Mutating a minibinder against a TetR-type protein

The target is a bacterial HTH TetR-type domain-containing protein, and the binder is a helical miniprotein of 88 residues. Every structure and outcome here is computed, and none has been confirmed by experiment.

Target sequence: MARSKEFDENEVLLKAMRLFWEQGYEKTSLQDLVEHMGVHRRSLYDTFGDKHTLYLKTMEKYARITNAAIKTEVQRGRTALESIRLIFDYLIETNGDQPIGCFFVNSATELAYRDPEVSKLTSELFGNEEQLLTELIQQGQQAGDISPGLDPRLLASSLHATMLGIRVMRRTSTDKQKLHQIAEVSMEMLKPS

Starting design: SEEELEDVIRKLREREAYYAELNKDLRKLAQAIKEAADALAAGGEVSKEEKLDAIEDVAKNTKISEFGRKRFLEDLRNILKRAKALLQ

In the starting model, the binder's first helix lies along the target helix running from K61 to Q75, with binder Y18 resting against the target's A68 and A69. The start of the binder's second helix meets the target's acidic D8 and E11. Further along the chain, binder loop residue F67 lies against the target's E93 and T94, and binder R71, in the fourth helix, pairs with the target's E73.

Each trial mutates the binder and is compared with the reference, meaning the best design so far, which is initially the starting design.

Trial 1. F67R replaces the loop phenylalanine that lies against the target's E93 and T94. The binder with F67R should bind far less avidly than the reference. The model cannot place it reliably, so its new contacts are unknown. Although arginine could in principle pair with the target's E93, the result suggests that a hydrophobic ring serves better here than a flexible, charged chain.

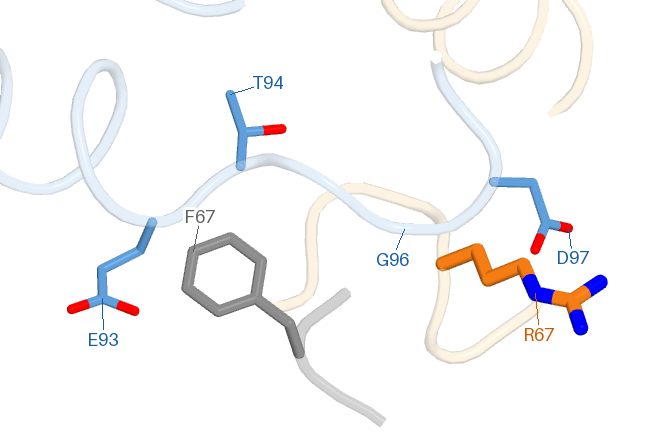
F67R overlaid on the reference pose near target E93, T94, G96 and D97, with the old side chain gray, the new one orange and target residues blue. Each close-up shows one of several predicted models, with close polar atoms joined by dashes; the discussion ignores those that don't recur across predictions.

Trial 2. N23Q lengthens a residue in the loop between the first two helices, where asparagine only grazes the target's E11 and L14. For this binder, the mutation is predicted to hinder binding severely. No dependable pose emerges. The amide is kept and only a methylene added, so the turn may have little room for a longer side chain.

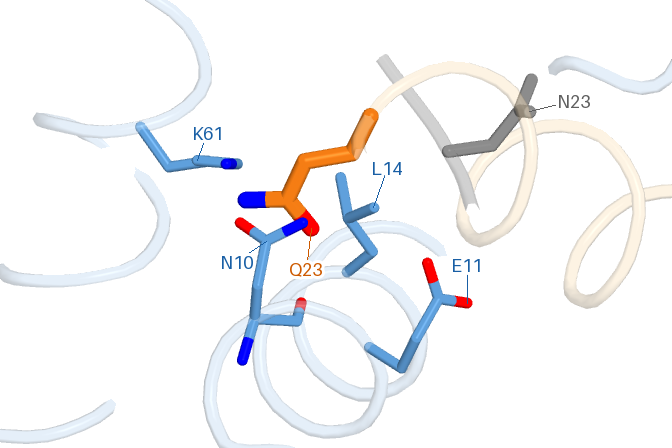
N23Q overlaid on the reference pose, beside target N10, E11, L14 and K61.

Trial 3. E21I+R71V exchanges two charged residues for branched hydrophobic ones. Binder E21, in the first helix, forms salt bridges with the target's K61 and R64 and a backbone hydrogen bond with K61. Binder R71 pairs with the target's E73 but also sits near the like-charged R76. Per the model, the pair probably lowers affinity sharply, and the binder's placement becomes uncertain. Losing the salt bridges is a plausible cause, though neither mutation can be singled out.

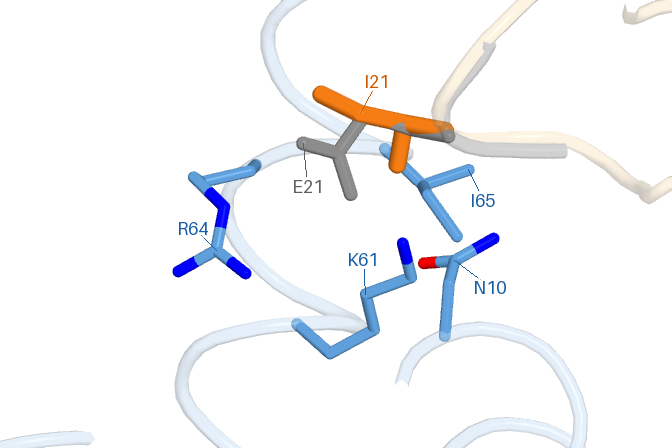
E21I overlaid on the reference pose, with target N10, K61, R64 and I65.

Trial 4. R71E reverses the charge that sits near the target's E73 and R76. Relative to the reference, it makes the predicted interaction much weaker. There is no trustworthy pose to inspect. Glutamate might have paired with the target's R76, but giving up the bridge to E73 and facing that residue with a like charge apparently costs more.

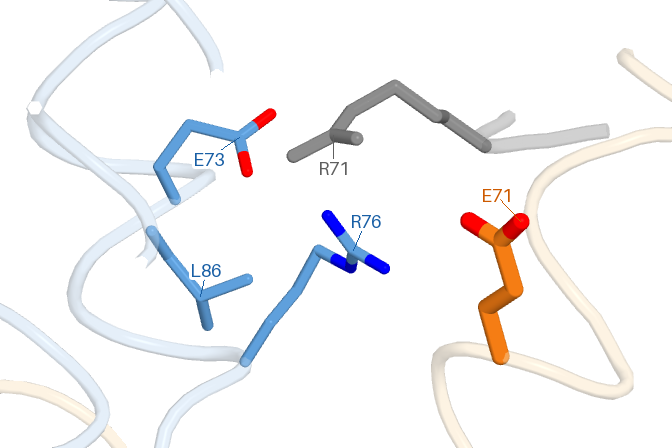
R71E overlaid on the reference pose, with target E73, R76 and L86.

Trial 5. Y18E+K24Q removes the tyrosine covering the target's A68 and A69, along with a second-helix lysine that leans on the target's E11 and shares a backbone hydrogen bond with it. This binder is expected to bind much less avidly than the reference, and the model finds no convincing arrangement for it. A carboxylate is a poor partner for alanine methyl groups, and glutamine loses the positive charge near target E11. Either or both could be responsible.

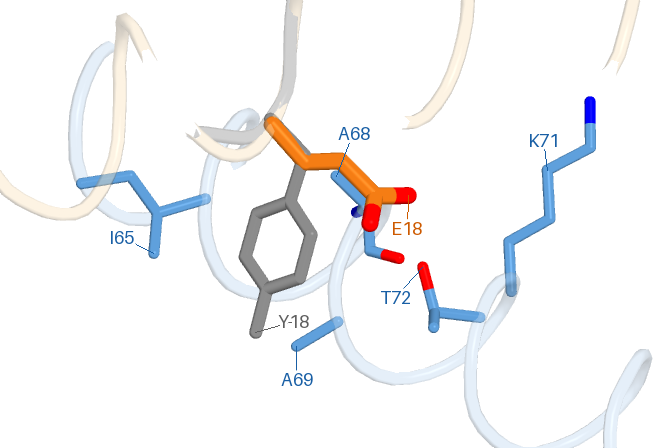
Y18E overlaid on the reference pose, facing target I65, A68, A69, K71 and T72.

Trial 6. R27H replaces the second-helix arginine that forms salt bridges with the target's D8 and E11. For this binder, the mutation is predicted to hinder binding. The resulting pose is too uncertain to interpret. Histidine is shorter and mostly uncharged at neutral pH, so it probably cannot hold both carboxylates as arginine does.

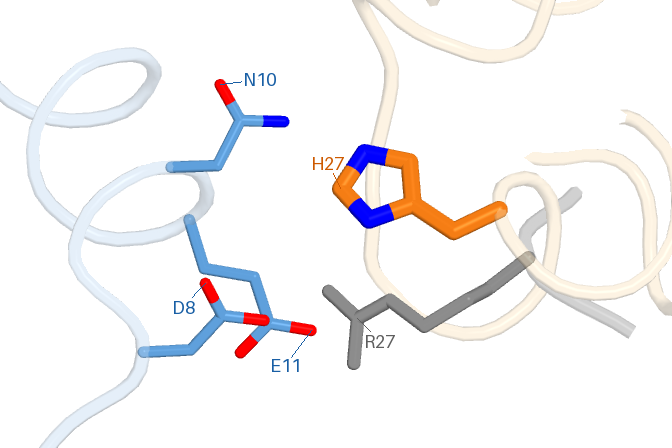
R27H near target D8, N10 and E11.

Trial 7. R15H changes a first-helix arginine that hydrogen-bonds to the target's Q75. Per the model, it probably lowers affinity a great deal, with no well-defined binding position. Histidine can form hydrogen bonds too, but it may lack the reach to make this one.

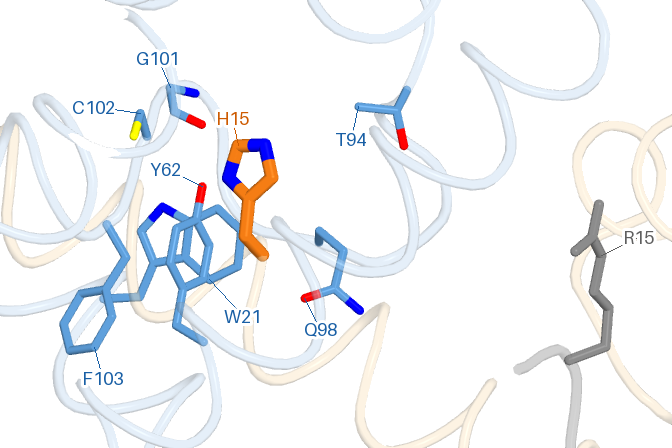
R15H overlaid on the reference pose, drawn with target W21, Y62, T94, Q98, G101, C102 and F103.

Trial 8. K24Y puts an aromatic ring in place of the lysine lying against the target's E11. Relative to the reference, it makes the modelled interaction weaker. Its contacts cannot be read with confidence. Like glutamine in trial 5, tyrosine removes a positive charge beside an acidic patch, which may be the cost, although its bulk could also matter.

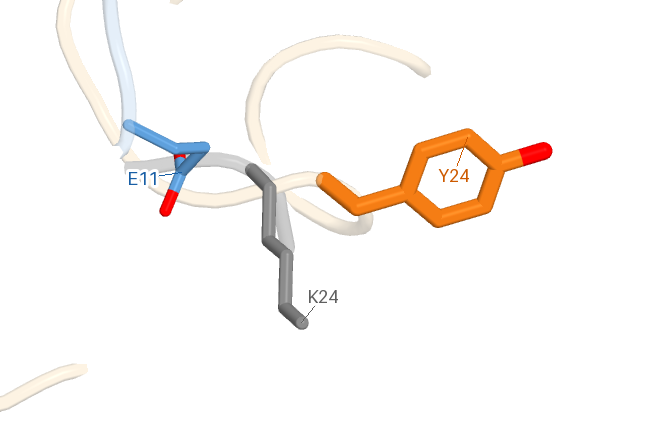
K24Y overlaid on the reference pose, next to target E11.

Trial 9. R15H+R71W alters the arginines that engage the target's Q75 and E73, respectively. The binder with both mutations should bind far less avidly than the reference, and its placement is unresolved. R15H alone already gives a large predicted loss, so this says little about tryptophan except that it offers no rescue.

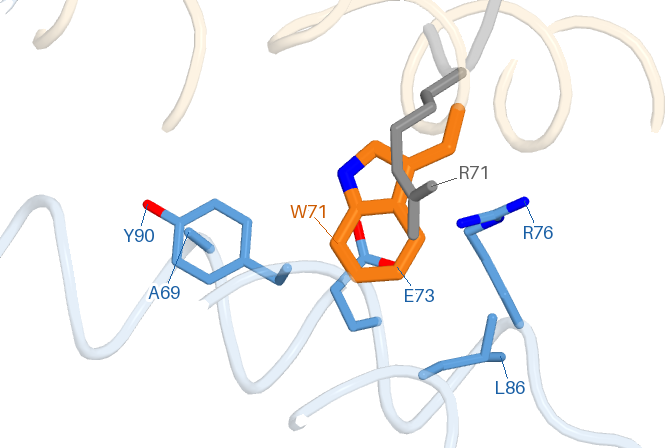
R71W overlaid on the reference pose, among target A69, E73, R76, L86 and Y90.

Trial 10. K11R keeps the positive charge on a first-helix residue that rests against the target's Q75. For this binder, the mutation is predicted to be roughly binding-neutral. Arginine keeps the contact and adds a hydrogen bond to that glutamine's backbone. The pose shifts, bringing binder E66 into a salt bridge with target R18 while breaking the one between binder E14 and target K71. Gains and losses seem to cancel, and the starting design remains the reference.

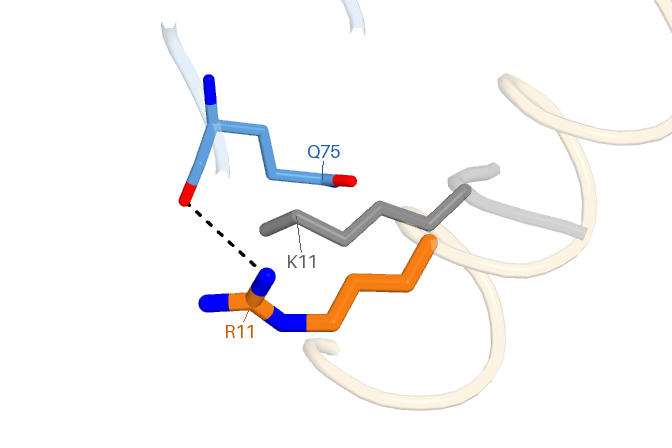
K11R beside target Q75.

Trial 11. E14V+S65G changes a first-helix glutamate, which forms a salt bridge with the target's K71 and a hydrogen bond with its Q75, and a loop serine with no consistent target contact. Per the model, the pair probably boosts affinity, and it becomes the reference. Valine nestles against the target's K71, T72 and Q75, while glycine still makes no lasting contact. The binder shifts: its E66 pairs with target R18, its R27 meets target N10, and its F67 leaves target E93. Valine may suit the nonpolar parts of its neighbors, and glycine may let the loop settle differently, but their contributions cannot be separated.

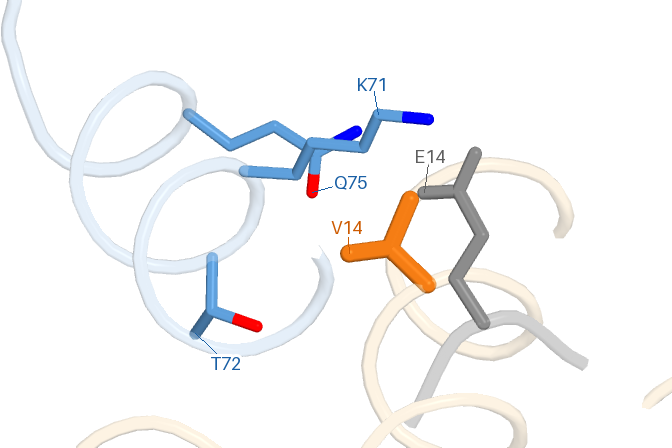
E14V against target K71, T72 and Q75.

Trial 12. E21K reverses the charge on the glutamate that still bridges the target's K61 and R64. Relative to the reference, it makes the predicted interaction far weaker, leaving no credible pose. Repulsion from those basic residues is the likely reason. Trial 3 is also consistent with a need for negative charge here.

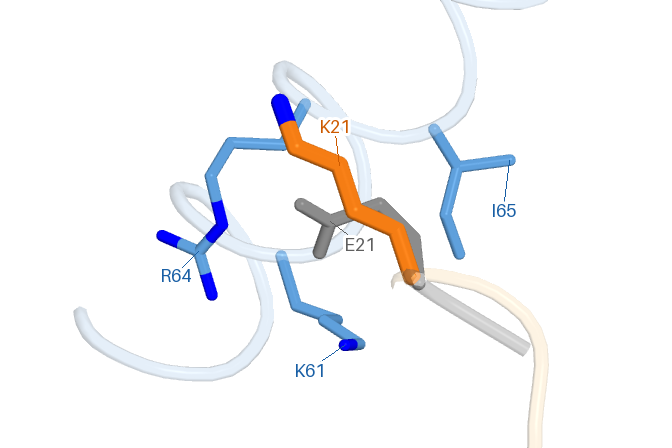
E21K overlaid on the reference pose, facing target K61, R64 and I65.

Trial 13. L26P introduces proline early in the second helix, where leucine has no persistent contact with the target. The binder with L26P should bind more avidly than the reference, and the mutation is kept. Proline does not engage the target either, but binder N23 gains a hydrogen bond and binder R27 a salt bridge, both to target E11. Binder F67 also trades target Q98 for R18. Proline is often tolerated in a helix's first turn, and here it may steady the backbone that presents its neighbors.

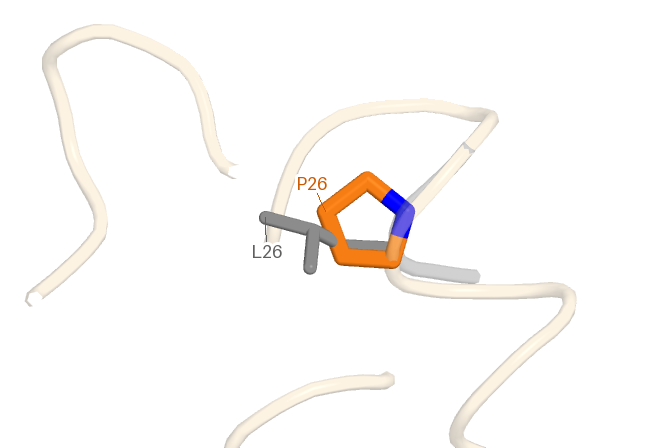
L26P, with no target residue close enough to be drawn.

Trial 14. R10K swaps one basic residue for another in the first helix, at a position that now only brushes the target's Q75. For this binder, the mutation is predicted to help binding, and it joins the reference. Lysine makes the same glancing contact, so the contacts do not explain the gain.

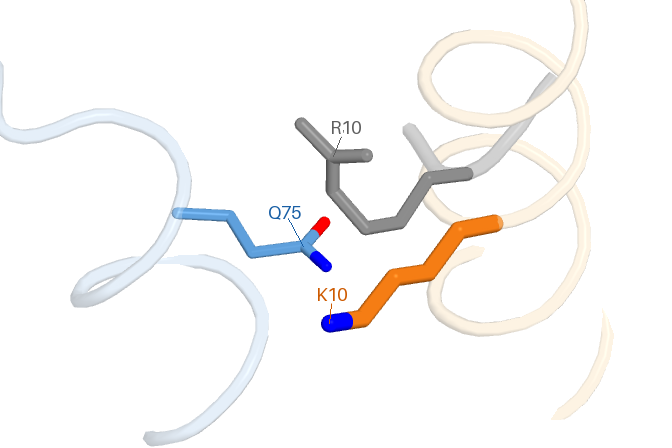
R10K near target Q75.

Trial 15. F67W enlarges the loop ring, which in the current reference sits against the target's L14, M17, R18 and W21. Per the model, it probably lowers affinity, so phenylalanine stays. Tryptophan keeps those neighbors and also reaches target Q98, but binder N23 and K24 lose their hydrogen bonds to target E11. The larger ring may wedge the adjoining part of the interface apart.

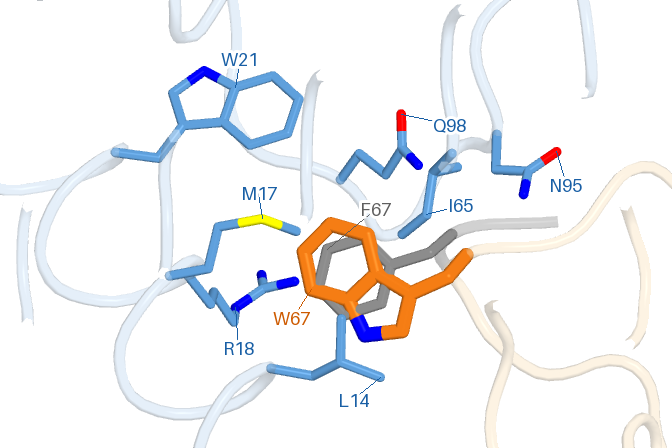
F67W among target L14, M17, R18, W21, I65, N95 and Q98.

Trial 16. N23G removes the side chain that now hydrogen-bonds to the target's E11 and lies against its L14. Relative to the reference, the predicted interaction is neither stronger nor weaker, and the mutation is not kept. Glycine only skims the target's N10, E11 and L14, and binder R27 loses its bridge to target E11. Glycine may fit the turn well enough to compensate. Together with trial 2, made on an earlier reference, this suggests that compactness matters more here than the amide.

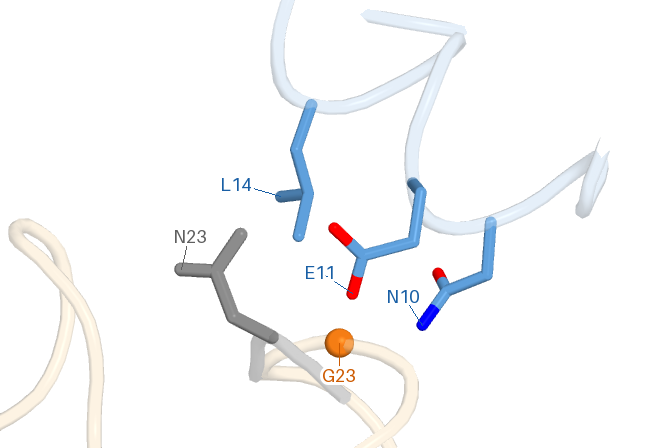
N23G near target N10, E11 and L14.

Trial 17. G68M+R69L changes adjacent loop residues. Binder G68 makes a backbone hydrogen bond with the target's N95, while binder R69 lies against the target's Y90 and hydrogen-bonds to the backbone of its Y90 and E93. The binder with both mutations is expected to bind much less avidly than the reference. Methionine makes only slight contact with target Y90 and T94, leucine holds no stable contact, and binder E66 loses its backbone hydrogen bond to target Q98. The loop probably relies on glycine's flexibility, arginine's hydrogen bonds, or both.

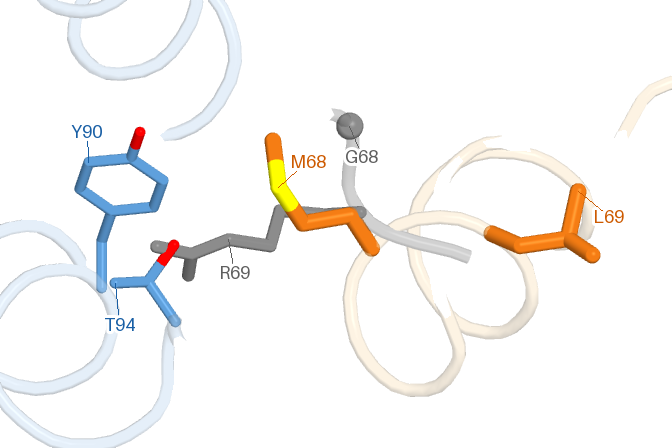
G68M+R69L near target Y90 and T94, with the old binder overlaid on the new pose.

The best design overall is the reference reached in trial 14, carrying R10K+E14V+S65G+L26P. Its interface is modelled with confidence, and it is predicted to bind far better than the starting design.

Final design: SEEELEDVIKKLRVREAYYAELNKDPRKLAQAIKEAADALAAGGEVSKEEKLDAIEDVAKNTKIGEFGRKRFLEDLRNILKRAKALLQ

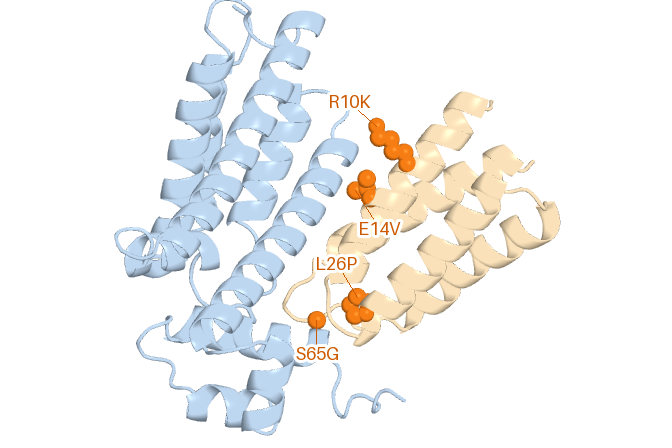
The final complex, with the target pale blue, the binder pale orange and the side chains that differ from the start as orange spheres.

The predictions favor a binder that matches the charges on this target. That means an acid at binder position 21 for the target's K61 and R64, basic residues at 24 and 27 for its D8 and E11, and arginine at 71 for its E73. In the final model, binder E66 and D75 also pair with target R18 and R76, respectively, though neither is tested by mutation.

Along the first helix, the favored design has a long hydrogen-bond donor, R15, for the target's Q75, Y18 over the target's alanines and a compact V14 against the target's T72. The last two are tested only in double mutants. Binder position 67 does best with phenylalanine, which ends up against the target's L14, M17, R18 and W21. Around it, binder G65, G68 and R69 hold the target's Y90, E93 and N95 through hydrogen bonds involving the backbone. Proline at binder position 26 and lysine at 10 are favored despite little or no direct contact.

The predictions argue against reversing the charge at binder position 21 or 71, shortening arginine 15 or 27 to histidine, and putting tyrosine at 24. They also disfavor a longer side chain at 23, arginine or tryptophan at 67, and hydrophobic replacements at 68 and 69 together.